The target is a type II toxin-antitoxin system RelE/ParE family toxin from Cytophagales.

Target sequence: MALQIIWTDEAKEEFRQTVAYLLDAFGDEVTEKHTDKLYHTLETLSQMPFIGKRHAEVPAIRQQVVRPYTVVCYTVVEEFLVVVNLKDSRKGGR

Starting nanobody binder, numbered sequentially along its chain: QVQLVETGGGLVQTGGSLRLSCKASGRPSYNRAVGWFRQAPGKERDFVAKIEVIFGDTTYADSVKGRFTISRDNASNMVYLLMNNLKPEDTAVYYCAAERFVGDSDDFETGVDYWGQGTQVTVSS

Modelled complex:
Amino acid sequence: MALQIIWTDEAKEEFRQTVAYLLDAFGDEVTEKHTDKLYHTLETLSQMPFIGKRHAEVPAIRQQVVRPYTVVCYTVVEEFLVVVNLKDSRKGGR
Amino acid sequence: QVQLVETGGGLVQTGGSLRLSCKASGRPSYNRAVGWFRQAPGKERDFVAKIEVIFGDTTYADSVKGRFTISRDNASNMVYLLMNNLKPEDTAVYYCAAERFVGDSDDFETGVDYWGQGTQVTVSS
């Protein structure tokens, strides 16, 4: 059964900032492609939540790269997949 | 790039139900939010409901809260508006609407990038 995806307020804001940046820097086509990849990655994680690499310092947090721009930081709580942060993959994940 | 096609409108008696459907062509994650507006004759277009595609949050106008339910099917990229306990004042043309990329979501009307053609809902006394 797929987990229900929920977002922290911080992750929502990071998503908005990512989209705004990509749109300004690369335009519609690149932004659409990346948001589509992110969406499908989240659907996959909701079904297979443990495929992401554990965070070295906070093992409850897992990370999944969505190339080339985004690292999804998430955790699983009960029936929820909680998106806690989106980080810029070009700066290295946190 | 995104085309929105509404179906499910029609004539219904007071207290009845209808389900409107909106099919978005194009990539599923392209839209930040999809929702519904309605326009009664001689009135401005009014917000009805929206769902945020990625985040899943729903928002309803006060006049429809508790009677209407918006939902989304990820697999088909369909957005539905289930309208229960319909009243004559719900009579309007209903438009599916989509917002591509996020700014602040305080005013969905201002952020709409795409509109459907509209489907008529008529609620008879």

All structures and binding effects here are computed, not measured, and may be mistaken.

## Candidate 1

Are the binder replacements Arg32 to Glu and Phe55 to Gly expected to enhance or reduce affinity?

Result: Expected to reduce it greatly. In the parent, the best design so far, CDR1's Arg32 lies near the like-charged target Arg16, and CDR2's Phe55 rests against target Trp7, Lys12 and Phe15. Losing the ring plausibly outweighs any relief of repulsion, but the candidate has no reliable pose to confirm this.

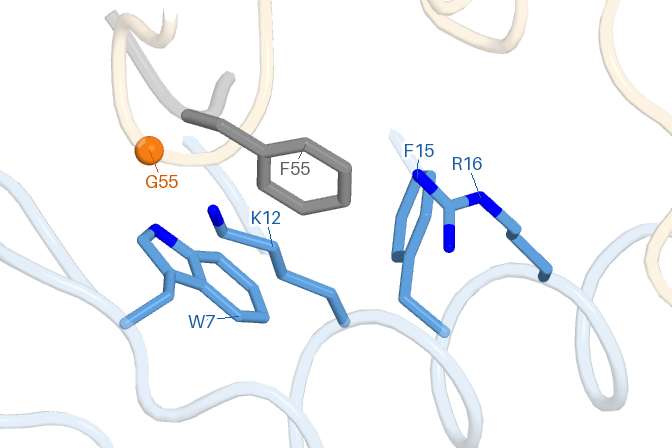
Phe55 to Gly near target Trp7, Lys12, Phe15 and Arg16, with the old side chain gray, the new orange and target residues blue. The close-ups each come from a single predicted structure, whose polar contacts are dashed; a bond that most other predictions lack is treated as absent in the text.

## Candidate 2

Following Tyr30 to Leu, Arg32 to Glu, Phe55 to Gly and Phe101 to Tyr, how does binding compare with the parent's?

Result: It is predicted to be worse. The parent's Tyr30 (CDR1) touches target Glu32, and its Phe101 (CDR3) touches target Val19. The new contacts are uncertain, though the missing side chain at 55 is again a suspect.

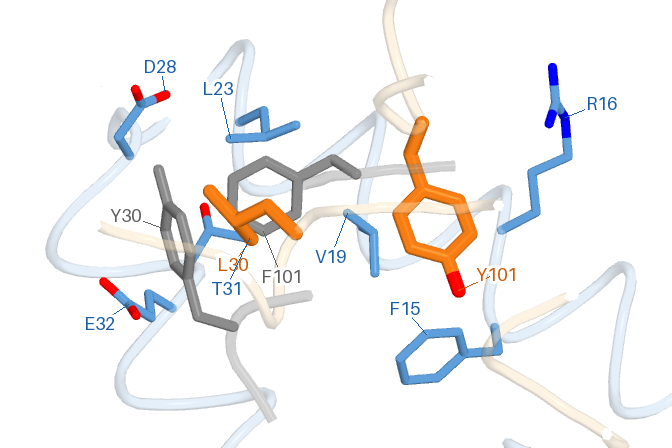
Phe101 to Tyr and Tyr30 to Leu near target Val19 and Glu32.

## Candidate 3

Would Tyr30 to Ile with Val102 to Ser be worth keeping?

Result: Not especially; predicted binding barely changes. In a shifted pose, Ile30 keeps the contact with target Glu32 and adds Asp28 and Thr31. Ser102 grazes target Ala20, where valine had no steady partner. The extra contacts bring no clear benefit, so the parent stays.

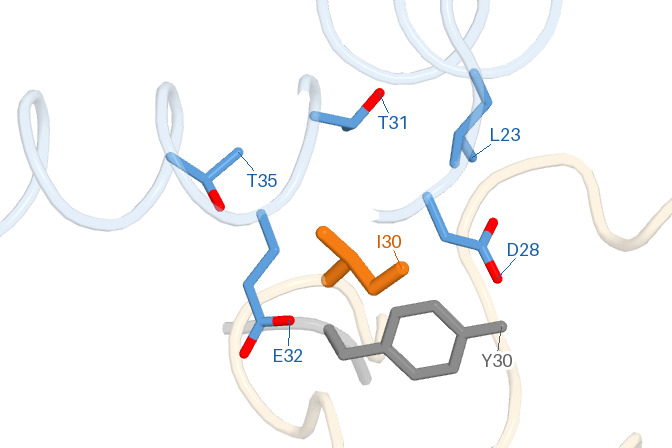
Tyr30 to Ile near target Asp28, Thr31 and Glu32, with the parent overlaid on the new pose.

## Candidate 4

With Pro28 to Lys, Arg32 to Asp, Phe55 to Ala and Val102 to Ala, is the binder stronger or weaker?

Result: Much weaker, by prediction, with no dependable pose. The parent's Pro28 (CDR1) lies against target Tyr39. Alanine at 55 is probably too short to cover target Trp7 and Phe15, although any of the replacements could contribute.

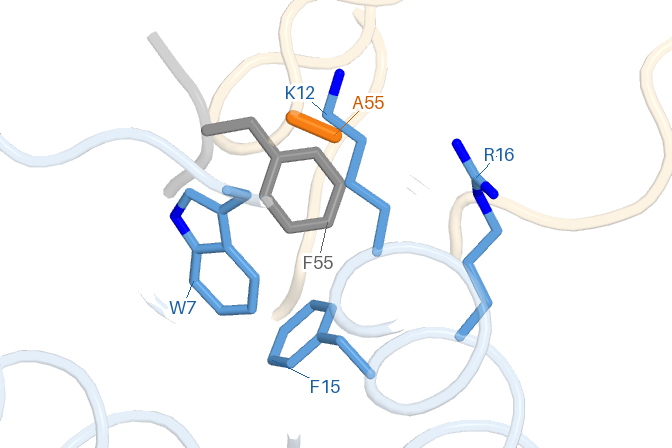
Phe55 to Ala beside target Trp7, Lys12 and Phe15.

## Candidate 5

With Ser29 to Asp and Phe55 to Gly, does the binder become less sticky toward the target?

Result: Yes, far less sticky in the prediction. Ser29 in CDR1 hydrogen-bonds to target Asp36 and its backbone. The new pose is unresolved, but aspartate would set one negative charge against another, compounding the lost ring.

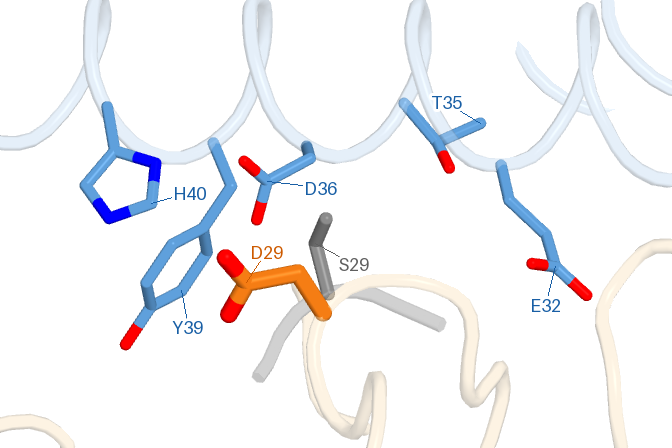
Ser29 to Asp near target Asp36 and Tyr39, overlaid on the parent's pose.

## Candidate 6

Gain, loss or no change from Asn31 to Leu, Ile54 to Val, Phe101 to Tyr and Ser105 to Leu?

Result: A predicted loss. Ile54 in CDR2 nestles against target Trp7, Phe15 and Tyr39, while binder Asn31 and Ser105 have no steady partners. Valine may fill that aromatic patch less well, but no trustworthy pose emerges.

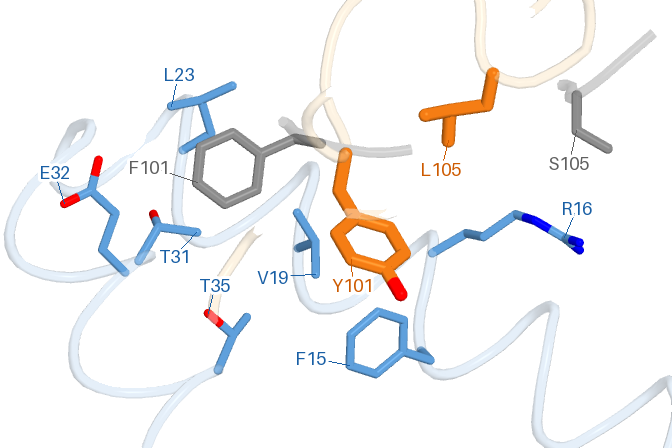
Phe101 to Tyr and Ser105 to Leu, with target Phe15, Val19 and Leu23, overlaid on the parent's pose.

## Candidate 7

Are Arg27 to Tyr, Phe55 to Leu, Arg100 to Ala and Gly103 to Asp together expected to enhance or reduce affinity?

Result: Expected to reduce it. Alanine cannot make the salt bridge that CDR3's Arg100 forms with target Asp28, and tyrosine removes a positive charge that brushes target Glu32 and Asp36. With the pose uncertain, a poorer charge match is only an inference.

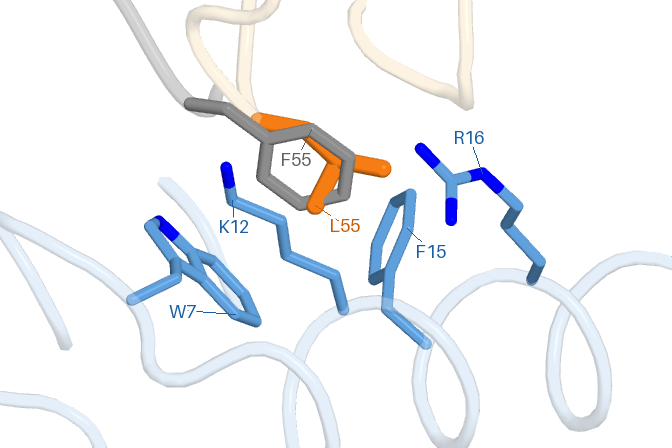
Phe55 to Leu among target Trp7, Lys12, Phe15 and Arg16.

## Candidate 8

After Pro28 to Thr and Phe55 to Gly, how does the binder compare with the parent?

Result: It is predicted to bind worse and finds no settled pose. Both original residues touch target aromatics, Tyr39 for Pro28 and Trp7 and Phe15 for Phe55. Glycine at 55 keeps recurring in losses, though never alone.

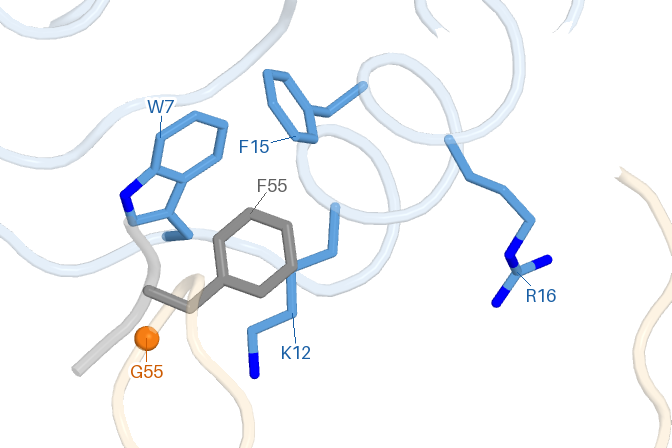
Phe55 to Gly facing target Trp7, Lys12 and Phe15.

## Candidate 9

Are Ser29 to Asp, Tyr30 to Arg, Val53 to Thr and Arg100 to Ala worth adopting?

Result: No, predicted binding declines. Binder Val53 has no steady contact to lose, but Asp29 could repel target Asp36, and Ala100 gives up the salt bridge to target Asp28. No firm pose separates these possibilities.

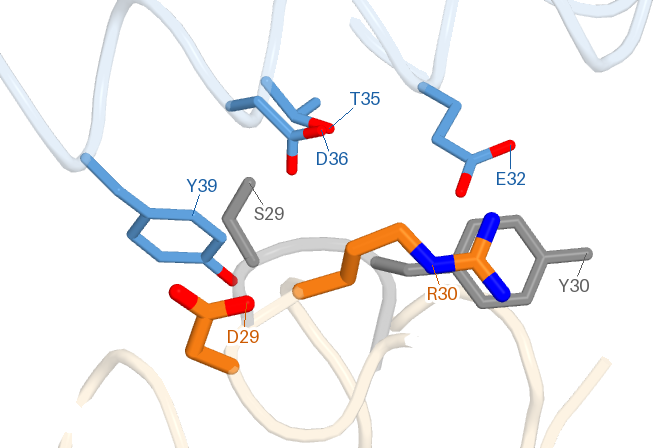
Tyr30 to Arg and Ser29 to Asp near target Glu32 and Asp36.

## Candidate 10

Do Ile54 to Val, Phe55 to Gly, Glu99 to Gln and Val102 to Ser make a stronger or weaker binder?

Result: Weaker, as modelled, with an uncertain placement. The parent's Glu99 and Val102 make no lasting target contact, so suspicion falls on shrinking both CDR2 side chains that cover target Trp7 and Phe15.

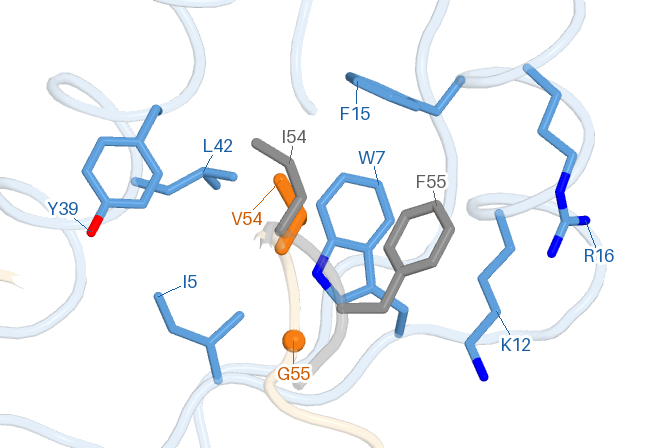
Ile54 to Val and Phe55 to Gly near target Trp7, Phe15 and Tyr39, overlaid on the parent's pose.

## Candidate 11

Do Ser29 to Glu, Arg32 to Gln, Phe55 to Arg and Gly103 to Ile make the binder less sticky?

Result: Yes, it is predicted to be much less sticky. No clear pose results, but two charge conflicts seem plausible: binder Glu29 with target Asp36, and binder Arg55 with target Lys12 and Arg16.

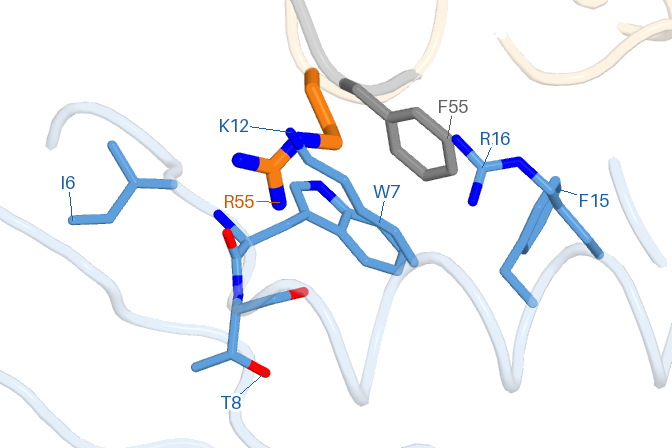
Phe55 to Arg near target Trp7, Lys12 and Arg16, overlaid on the parent's pose.

## Candidate 12

Gain, loss or no change from Ser29 to Thr, Arg32 to Tyr, Ile54 to Pro and Arg100 to Ile?

Result: A computed loss, without a reliable pose. Ile54's backbone hydrogen-bonds to target Trp7, and proline, which restricts the backbone and lacks an amide hydrogen, may disturb that arrangement. Ile100 also cannot form a salt bridge.

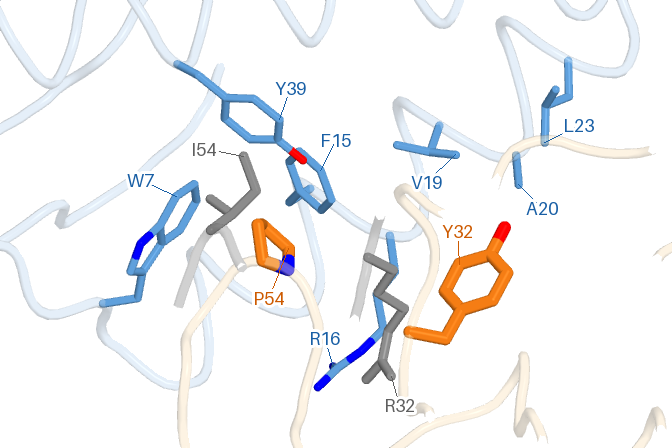
Ile54 to Pro and Arg32 to Tyr near target Trp7, Arg16 and Tyr39.

## Candidate 13

Is Asp57 to Trp with Phe101 to Leu expected to enhance or reduce affinity?

Result: Expected to do neither. CDR2's position 57 trades a salt bridge with target Lys12 for packing against Trp7, Lys12 and Phe15. Leu101 keeps target Val19 and adds Ala20 and Leu23. As the pose shifts, binder Phe55 leaves target Lys12 and meets Leu38, Tyr39 and Leu42, while binder Ile54 loses its packing on target Trp7. Gains and losses appear to cancel, and the parent stays.

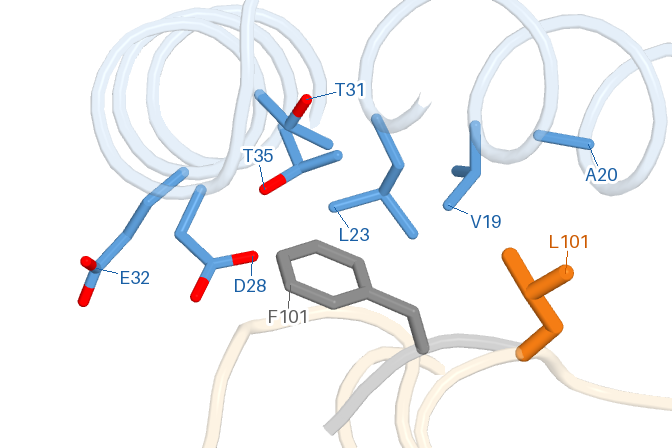
Phe101 to Leu beside target Val19, Ala20 and Leu23.

## Candidate 14

Following Tyr30 to Phe and Arg100 to Trp, how does binding compare with the parent's?

Result: It is predicted to be worse. Position 30 loses only a hydroxyl near target Glu32, whereas position 100 loses the charge that pairs with target Asp28. The latter seems likelier to matter, though the new pose is undetermined.

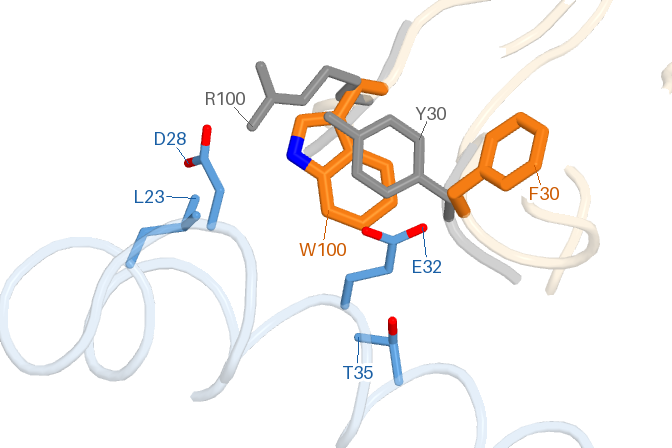
Tyr30 to Phe and Arg100 to Trp near target Asp28 and Glu32.

## Candidate 15

Would Tyr30 to Arg, Phe55 to Trp, Asp57 to Gln and Val102 to Asn be worth keeping?

Result: No, predicted binding falls sharply. Tryptophan may crowd Phe55's place beside target Trp7 and Phe15, and neutral Gln57 forfeits the salt bridge to target Lys12. There is no convincing pose to check either idea.

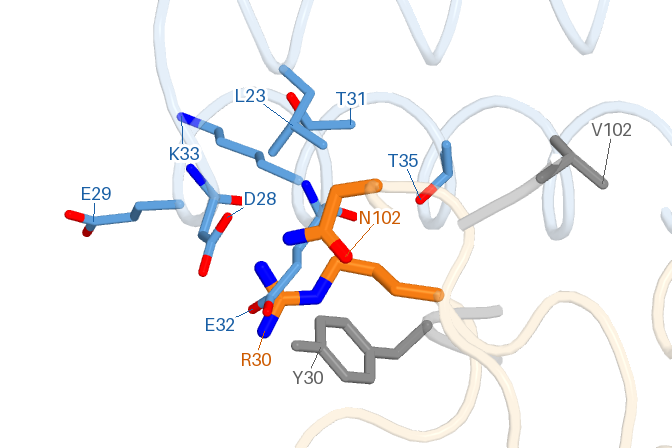
Tyr30 to Arg and Val102 to Asn, with target Leu23, Asp28 and Glu32, overlaid on the parent's pose.

## Candidate 16

With Pro28 to Val and Phe55 to Leu, is the binder stronger or weaker?

Result: Predicted to be much stronger, and it becomes the parent. Leu55 retains target Trp7, Lys12 and Phe15 and adds Arg16. Val28 makes no steady contact, giving up proline's hold on target Tyr39. Elsewhere, binder Tyr30 gains packing against target Asp36, Ile54 against target Thr35, and Asp57 against target Lys12.

Leucine may fit more snugly, or removing proline may let CDR1 settle. Neither replacement earns sole credit, and Leu55 also appears in the weaker candidate 7, so its partners seem to matter.

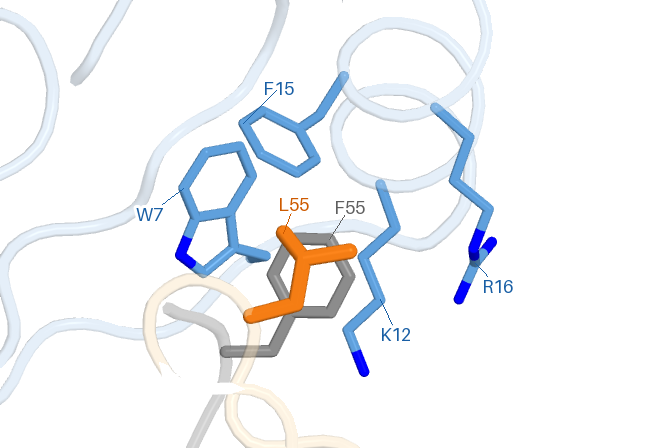
Phe55 to Leu among target Trp7, Lys12, Phe15 and Arg16.

## Candidate 17

With Tyr30 to Glu, Ile54 to Tyr, Arg100 to Leu and Phe101 to Val, does the binder become less sticky?

Result: Yes, far less by prediction, with no dependable pose. In the new parent, Arg100 pairs with target Glu32, and Phe101 covers target Phe15, Val19 and Thr35. Leucine removes that charge and valine shrinks that cover. Glu30 may also repel target Glu32 and Asp36, and Tyr54 may be too bulky.

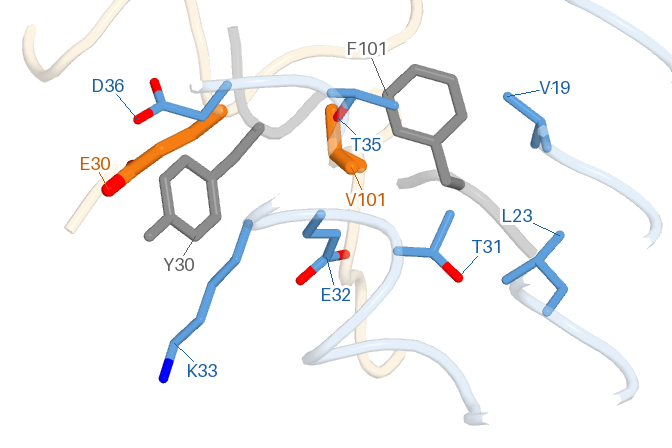
Phe101 to Val and Tyr30 to Glu near target Val19, Glu32 and Asp36, overlaid on the parent's pose.

## Candidate 18

Gain, loss or no change from Ser29 to Tyr, Arg100 to Val, Phe101 to Asp and Gly103 to Asp?

Result: A large predicted loss. Tyrosine may not fit where Ser29 hydrogen-bonds to target Thr35 and Asp36. CDR3 loses its salt bridge and gains acids where it faced the nonpolar target Val19 and Leu23. The pose is too uncertain to apportion blame.

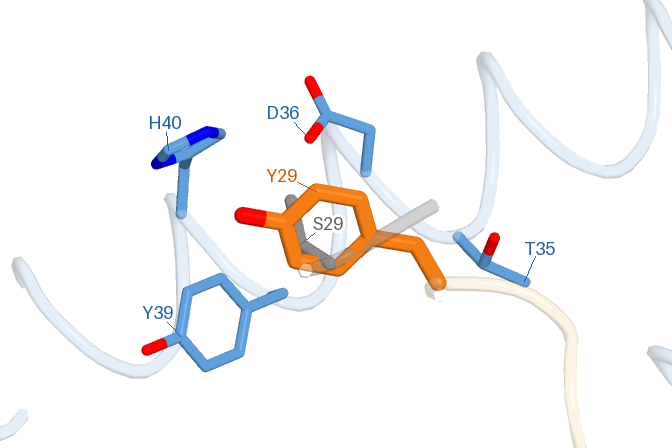
Ser29 to Tyr near target Thr35, Asp36 and Tyr39.

## Candidate 19

Are Phe101 to Tyr, Gly103 to Leu, Ser105 to Arg and Glu109 to Arg expected to enhance or reduce affinity?

Result: Expected to enhance it, and all four are kept. Tyr101 holds target Phe15, Val19 and Thr35 and adds Leu23 and Thr31. Where Gly103 only skimmed target Leu23, leucine lies against Ala20, Leu23 and Asp24. Positions 105 and 109 still lack steady contacts. Framework Arg72 gains packing on target Tyr39, while binder Ile54 loses target Thr35.

Broader coverage of the target's helical surface probably helps, but no replacement is isolated, and Tyr101 also appears in the weaker candidates 2 and 6.

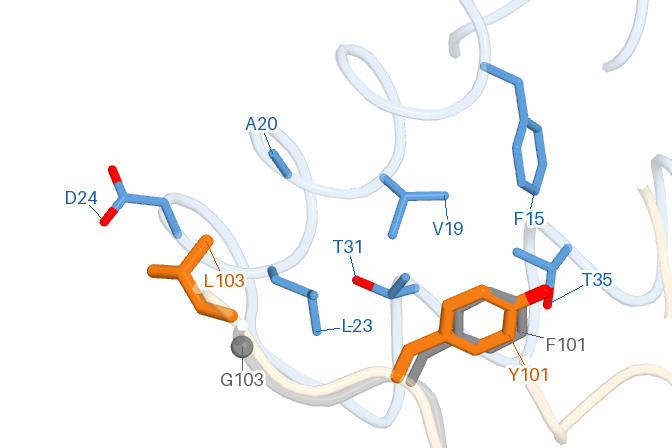
Phe101 to Tyr and Gly103 to Leu near target Phe15, Val19, Ala20, Leu23 and Asp24.

## What the predictions favor

The best design is candidate 19, which also carries Val28 and Leu55 from candidate 16. It is predicted to bind far better than the start, with moderate confidence in its interface.

Final sequence: QVQLVETGGGLVQTGGSLRLSCKASGRVSYNRAVGWFRQAPGKERDFVAKIEVILGDTTYADSVKGRFTISRDNASNMVYLLMNNLKPEDTAVYYCAAERYVLDRDDFRTGVDYWGQGTQVTVSS

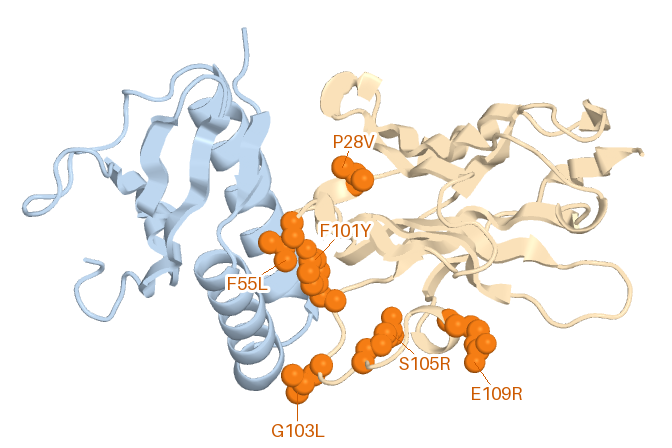
The final complex, with the target pale blue, the binder pale orange and side chains differing from the start as orange spheres.

The predictions favor medium-sized hydrophobic side chains at binder positions 54 and 55, covering target Trp7, Phe15 and Tyr39. In CDR3, they favor an aromatic ring at 101 and leucine at 103 across target Val19, Ala20 and Leu23.

Around this packing, they favor complementary charges: binder Arg27 with target Asp36, Arg100 with target Glu32, and Asp57 with target Lys12 and Arg16. A small hydrogen-bonding serine suits binder position 29, beside target Thr35 and Asp36, while framework Arg72 hydrogen-bonds to target Tyr39.

Since replacements always come in groups, the cautions are inferences. The predictions argue against tiny, positive or oversized side chains at binder position 55, acids at 29, 30, 101 or 103, and giving up Ser29, Ile54 or Arg100.